Q: The site offers a helix bearing an exposed tryptophan, a neighboring strand, and several lysines. How does a nanobody grip a surface that mixes greasy and charged groups so closely? The target is an archaeal RBP11-like dimerisation domain protein of DNA-directed RNA polymerase.

Target: MIKMEKVVFEKNKIKLMFKPFDQGMLNAINKKIWEDKSVKKSGFQVTHPEVGEAIFTLETEKTDAKKVWNNAVAELKKQFKEISN

Starting nanobody: QVQLVETGGGLVQAGGSLRLSCVASGGTFYLIPMGWFRQAPGKERDFVAGIEISSGEAYYQDSVKGRFTISRDNAKNTVYLQMNSLKPEDTAVYYCKAKVSENPGSGFGDAVWGRGTLVTVSS

Structure prediction before any mutation:
Amino acid sequence: MIKMEKVVFEKNKIKLMFKPFDQGMLNAINKKIWEDKSVKKSGFQVTHPEVGEAIFTLETEKTDAKKVWNNAVAELKKQFKEISN
Amino acid sequence: QVQLVETGGGLVQAGGSLRLSCVASGGTFYLIPMGWFRQAPGKERDFVAGIEISSGEAYYQDSVKGRFTISRDNAKNTVYLQMNSLKPEDTAVYYCKAKVSENPGSGFGDAVWGRGTLVTVSS
């Protein structure tokens, strides 16, 4: 079960804290996010490896950062469904 | 400051081929992914193809799979887009995009865009 906390939640900037984090999931999300033309900065940093804490940062231009995140998650879910069929 | 410069655009007939190049330069930097976007007249800029610089893993928009191939030359900080079986709907300005970091091995970085190169495919 993924635990997520909103550290920063603004129109063009979000920081999400995961504890524990899933490196594969965050890498996949980061890759999909980078395909969005509005992304200025993205990535995650492990802040407390002993407890599995990481912070994902996403900054966008014009487009709502939450929308970019949600679209990336939706696209990944679609890809998993296509593989399982 | 990192700069991306695209070359290789031009006019080509449908069914033809073009190869685009994108060279990254400007100081000390680490490339994470690089890729191509395109903007057709009256449309938004859309993703075309990307490549992870460290692993060489490539990925493509469905509409170009099997026709376009992205590749890299890490020694030259260059990414290529080989475009085959071109169609009039491939007409667009093609933009190179990179994620650039100051730290080796980091997945965290800033977007940098090239100025674009025009590809026109005539029927």

A: It has to cover the nonpolar surface while leaving polar groups either a partner or access to water. Nothing here is measured: the structures and the effect of each change are all computed. Numbering runs sequentially along each chain, without an antibody scheme. The starting design has no reliably predicted placement on the target.

Q: What does Ala98→Ile do in the binder's CDR3 loop?

A: The predicted effect is negative. The side chain becomes larger and branched, but neither version docks convincingly, so no contact explains the drop.

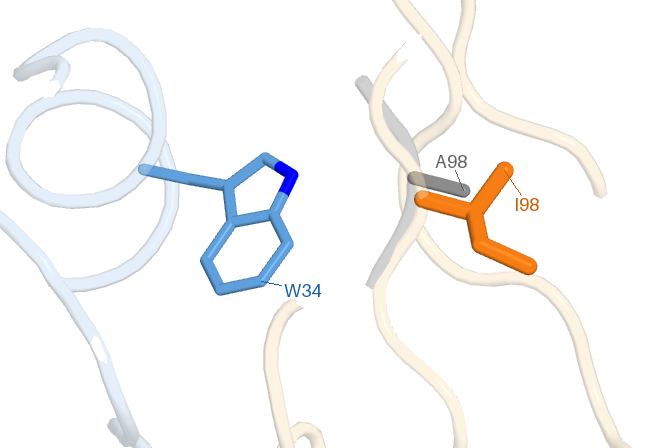
Ala98→Ile near target Trp34, with the old side chain gray, the new one orange and target residues blue. Throughout, dashed lines are the polar contacts of just the one model drawn; a bond that most other predictions lack is treated as absent in the text.

Q: And Lys97→Met, next door?

A: The calculation disfavors it. Methionine keeps much of lysine's length without its charge, and the binder's placement stays uncertain.

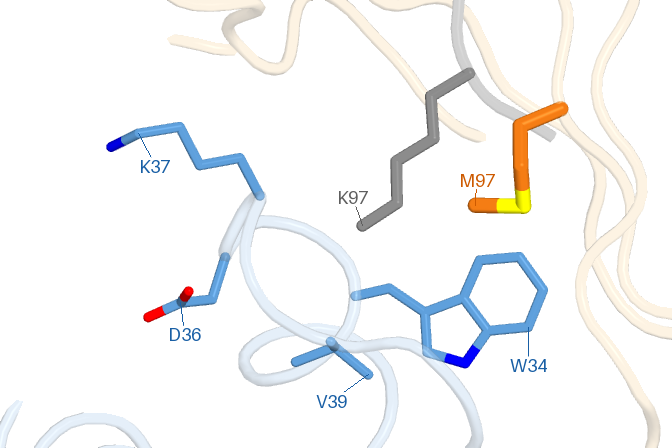
Lys97→Met with target Trp34, Asp36, Lys37 and Val39.

Q: What about Phe108→Asn, further along CDR3?

A: This mutant is disfavored. An aromatic ring gives way to a small polar amide, with no dependable complex to interpret before or after.

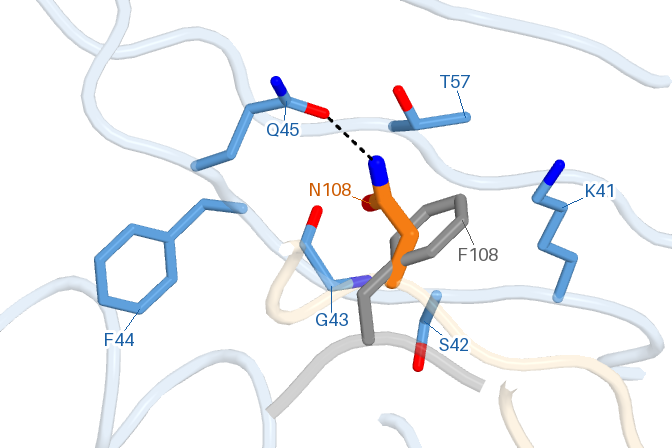
Phe108→Asn with target Lys41 through Gln45 and Thr57.

Q: Suppose Lys97→Glu comes together with Phe108→Tyr?

A: Their predicted effect is negative. One reverses a charge and the other adds a hydroxyl, but docking remains unresolved and their shares cannot be separated.

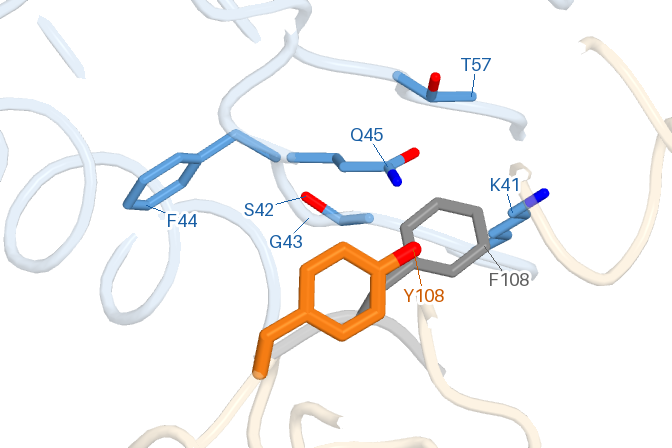
Phe108→Tyr with target Lys41 through Gln45 and Thr57.

Q: How does Ala111→Asn fare, near the end of CDR3?

A: It is favored by the calculation, and this mutant becomes the best design so far. A credible complex now appears. Asn111 hydrogen-bonds to target Trp34 and to the backbone of target Val39, and it rests against target Lys40, pairing with it backbone to backbone. An amide can both donate and accept hydrogen bonds, which alanine's methyl cannot, so it plausibly fastens the loop between helix and strand.

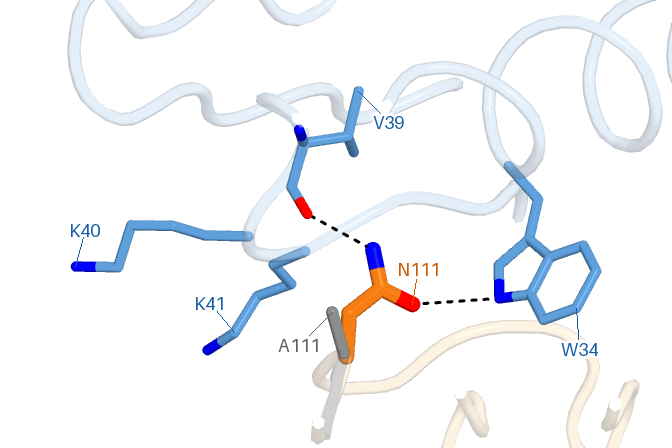
Ala111→Asn with target Trp34, Val39, Lys40 and Lys41.

Q: What happens with Asn111→Trp?

A: The predicted effect is strongly negative. The placement that supported the asparagine's hydrogen bonds is no longer reliable. A bulky indole probably cannot fit there or reproduce the amide's bonding. Asn111 stays.

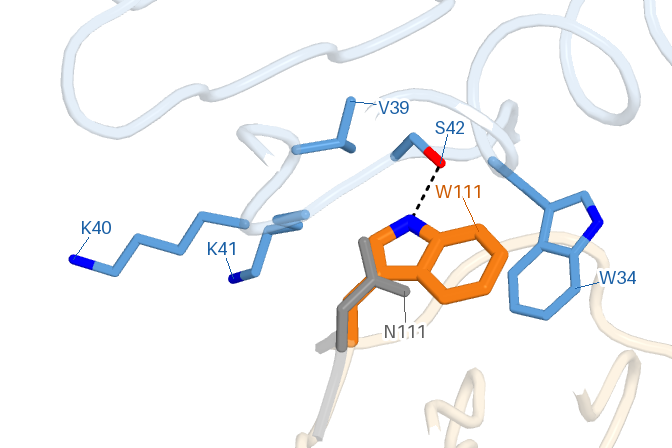
Asn111→Trp with target Trp34 and Val39 through Ser42.

Q: What about Glu52→Ala in CDR2?

A: The calculation disfavors it. Glu52 only grazes target Lys31, and alanine makes no lasting contact. Losing a negative charge near that lysine may matter even without a salt bridge.

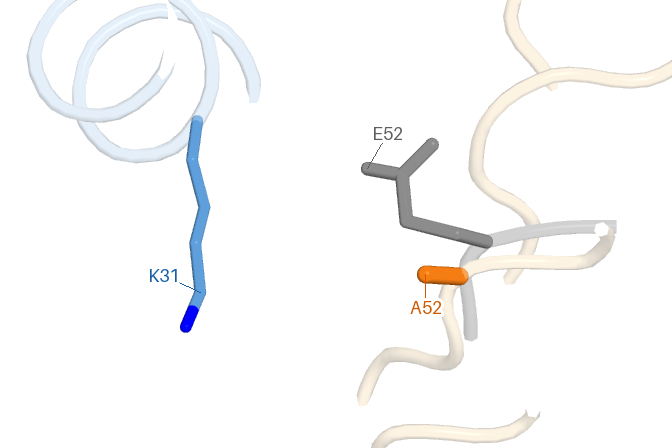
Glu52→Ala with target Lys31.

Q: And the CDR3 pair Lys99→Leu and Gly107→Tyr?

A: The predicted effect is strongly positive, and both are carried forward. Lys99 lies against target Trp34 and hydrogen-bonds to target Asn30 and Ser42, whereas leucine just brushes all three. Gly107 hardly reaches the target, but tyrosine lies across target Gln23, Asn27 and Phe44 and hydrogen-bonds to Gln23, while its backbone bonds to target Asn30 and the Phe44 backbone. Binder Phe47 also gains contact with target Trp34, and binder Asp110 with target Lys41. Filling empty space with a ring and removing a partly buried charge could both help, but neither change is isolated.

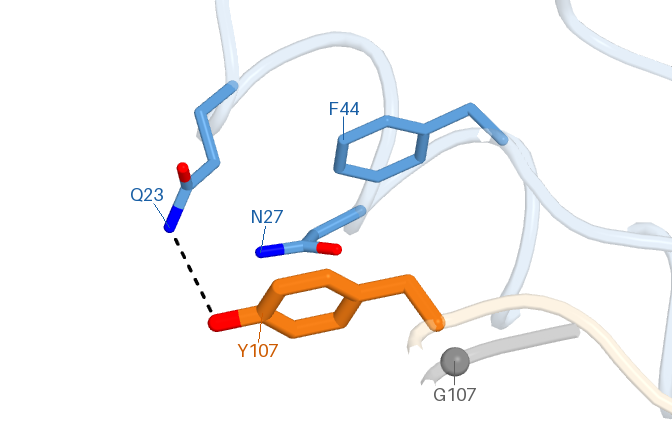
Gly107→Tyr with target Gln23, Asn27 and Phe44.

Q: Does Ser54→Asp in CDR2 make a difference?

A: The predicted effect is neutral, so serine stays. Neither residue keeps contact with the target, and the added charge presumably faces water.

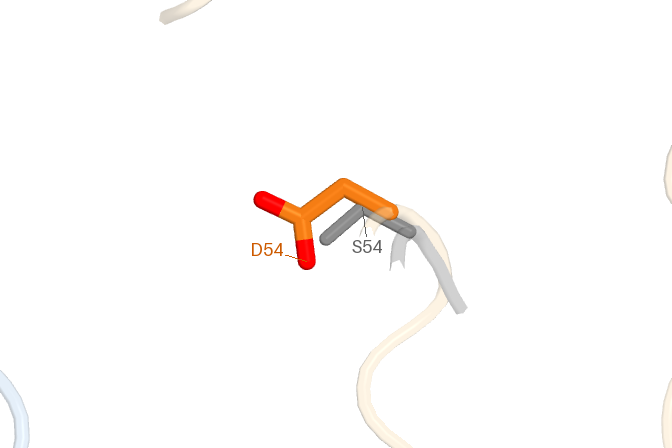
Ser54→Asp, with no target residue close enough to draw.

Q: And Thr28→Ile in CDR1?

A: The calculation is essentially indifferent, and threonine is kept. Both side chains sit away from the interface, where extra hydrophobic surface has nothing on the target to cover.

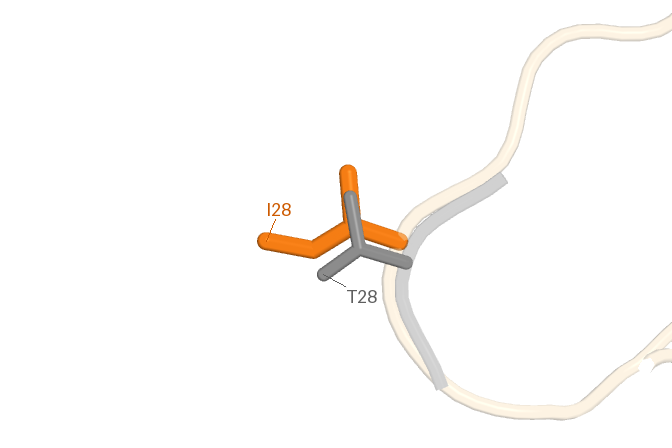
Thr28→Ile, with no target residue in drawing range.

Q: What comes of Ala98→Val with Phe108→Tyr?

A: This mutant is strongly disfavored. Valine skims target Trp34 just as alanine does, and tyrosine covers the same target residues as phenylalanine: Lys41, Ser42, Gly43, Gln45 and Thr57. The contacts do not explain the loss, and either change could be responsible.

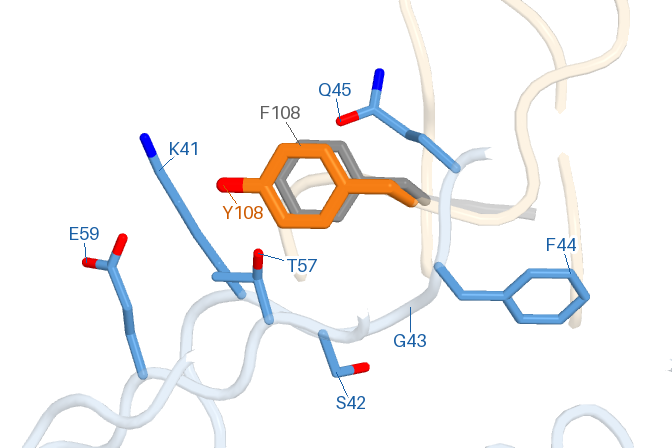
Phe108→Tyr with target Lys41 through Gln45, Thr57 and Glu59.

Q: How about Lys97→Trp with Phe108→Asn?

A: The predicted effect is large and negative. In the best design so far, Lys97 leans on target Trp34 and hydrogen-bonds to the backbone of target Trp34 and Asp36, while Phe108 covers the strand. The mutant has no trustworthy placement. It gives up both an amine suited to backbone carbonyls and a broad packing surface, and either loss may hurt.

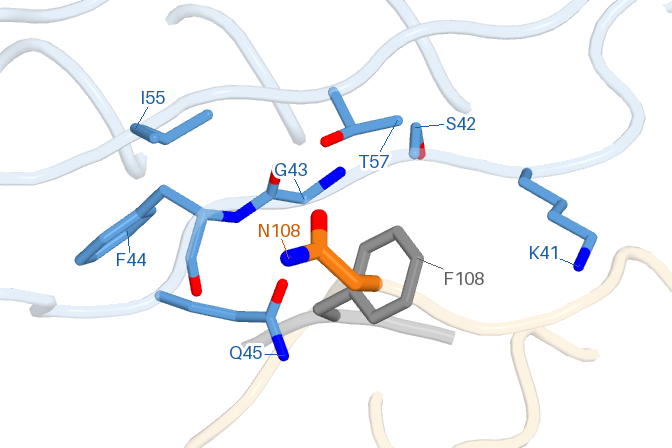
Phe108→Asn, laid onto the earlier design's pose, with target Lys41 through Gln45, Ile55 and Thr57.

Q: What about Gly50→Ser in CDR2 with Gly109→Glu in CDR3?

A: The calculation strongly disfavors the pair. Gly50 sits at the fringe of target Trp34, and Gly109 makes a backbone hydrogen bond with the backbone of target Ser42. With the two changes, docking becomes uncertain. Glycine allows close approach and unusual backbone angles, so one or both positions may not tolerate a side chain.

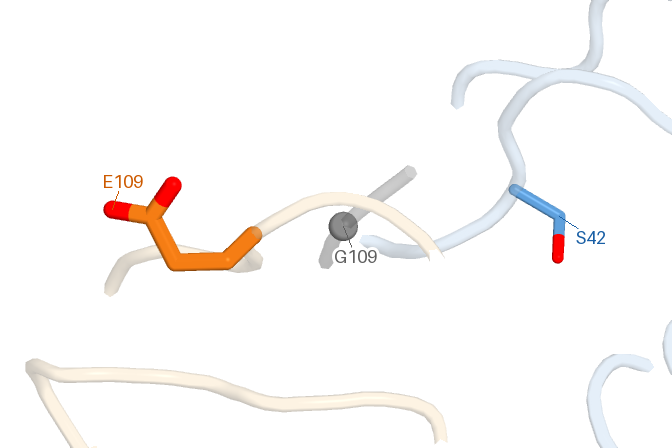
Gly109→Glu with target Ser42.

Q: And Ala98→Tyr alone?

A: Its predicted effect is strongly negative. Alanine makes only glancing contact with target Trp34, yet tyrosine leaves the whole complex in doubt. Given the isoleucine and valine mutants, the likely reading is that the base of CDR3 needs a small residue here.

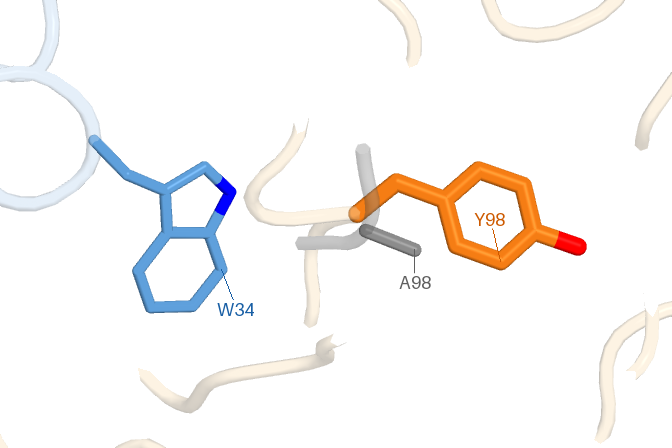
Ala98→Tyr, laid onto the earlier design's pose, with target Trp34.

Q: What does Pro33→His do in CDR1?

A: The calculation favors it, making this the best design so far. Proline packs against target Trp34; histidine keeps that contact and also reaches target Lys31. Binder Leu99 now settles against the tryptophan too. The flat, polar imidazole seems to suit a spot between an aromatic ring and a lysine.

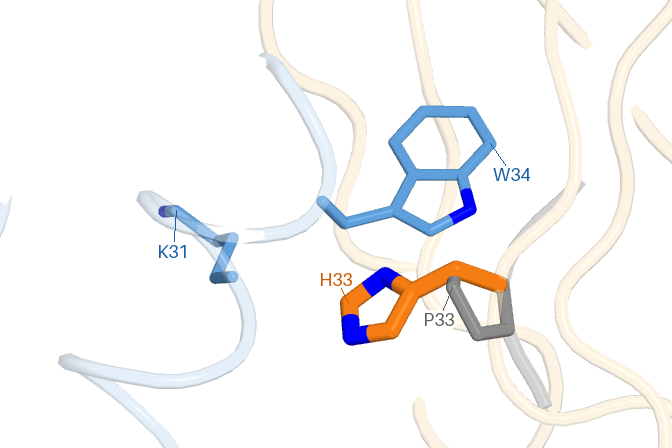
Pro33→His with target Lys31 and Trp34.

Q: Suppose His33→Arg is combined with Lys97→Asp?

A: The predicted effect is sharply negative. Arginine still lies on target Trp34 and hydrogen-bonds to its backbone, but leaves target Lys31. Aspartate loses all of Lys97's contacts, being short and unable to donate hydrogen bonds to carbonyls. The interface shifts as well: binder Phe37 and Phe47 come off target Trp34, and binder Tyr59 off target Glu35. New contacts, including binder Ile32 on target Trp34, do not compensate. The cost cannot be assigned to one change.

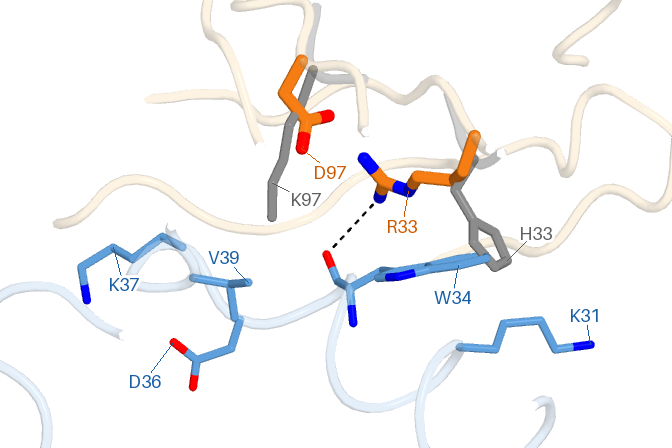
His33→Arg and Lys97→Asp with target Lys31, Trp34, Asp36, Lys37 and Val39.

Q: What about Leu99→Ile?

A: It is heavily disfavored by the calculation. Both isomers pack against target Trp34, but binder Asn111 loses its hydrogen bond to that tryptophan, gaining one to target Ser42 and contact with target Val39. Binder Phe37 parts from target Lys37, and binder Tyr59 from target Glu35. Branching closer to the backbone probably nudges the loop and disturbs its neighbors.

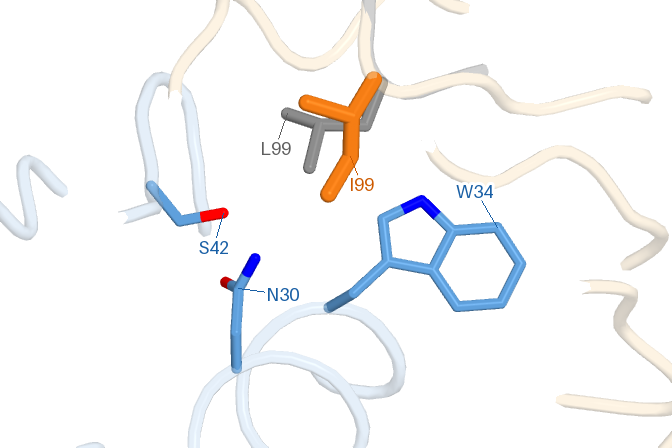
Leu99→Ile with target Asn30, Trp34 and Ser42.

Q: And Tyr107→His with Asp110→Thr, both in CDR3?

A: The predicted effect is about neutral, so neither is kept. Histidine preserves the packing and backbone pairing with target Phe44, and hydrogen-bonds to target Asn27 instead of Gln23. Threonine still touches target Lys41 but loses aspartate's salt bridge. That bridge appears dispensable in this combination, although opposing effects could be canceling.

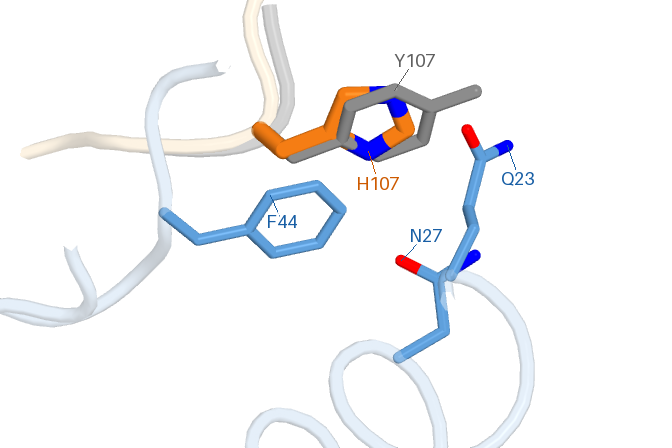
Tyr107→His with target Gln23, Asn27 and Phe44.

Q: Which design comes out best overall?

A: The one carrying Pro33→His, Lys99→Leu, Gly107→Tyr and Ala111→Asn. It is strongly favored over the start and has a confidently predicted interface, though real binding is unknown.

Its sequence: QVQLVETGGGLVQAGGSLRLSCVASGGTFYLIHMGWFRQAPGKERDFVAGIEISSGEAYYQDSVKGRFTISRDNAKNTVYLQMNSLKPEDTAVYYCKALVSENPGSYFGDNVWGRGTLVTVSS

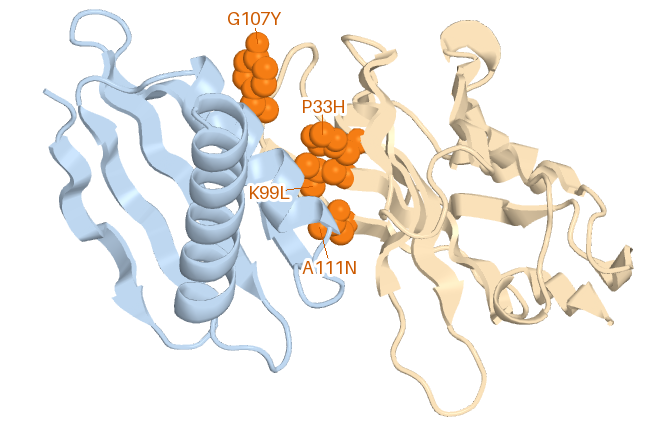
The whole final complex, with the target pale blue, the binder pale orange and side chains that differ from the start as orange spheres.

Q: What does this target want from a binder?

A: The predictions favor enclosing target Trp34 with the binder's His33, Phe37, Phe47, Tyr59, Lys97 and Leu99. Shape matters here, with leucine preferred to isoleucine at 99. Position 97 appears to need a long hydrogen-bond donor that reaches the target backbone, and 111 a compact amide that links the tryptophan to the neighboring backbone.

They also favor running CDR3 along the target's strand, with binder Tyr107, Gly109 and Asn111 pairing with the backbones of target Phe44, Ser42 and Lys40. A ring with a polar group suits binder position 107, and phenylalanine suits 108. Around the edge, binder Glu44, Glu57 and Asp110 form salt bridges with target Lys37, Lys31 and Lys41, respectively, and binder Glu52 is worth keeping.

The calculations argue against bulk at binder positions 98 and 111, against replacing Lys97 or Phe108, and against replacing Gly50 and Gly109 together. The changes at 28 and 54, away from the target, offer no predicted gain.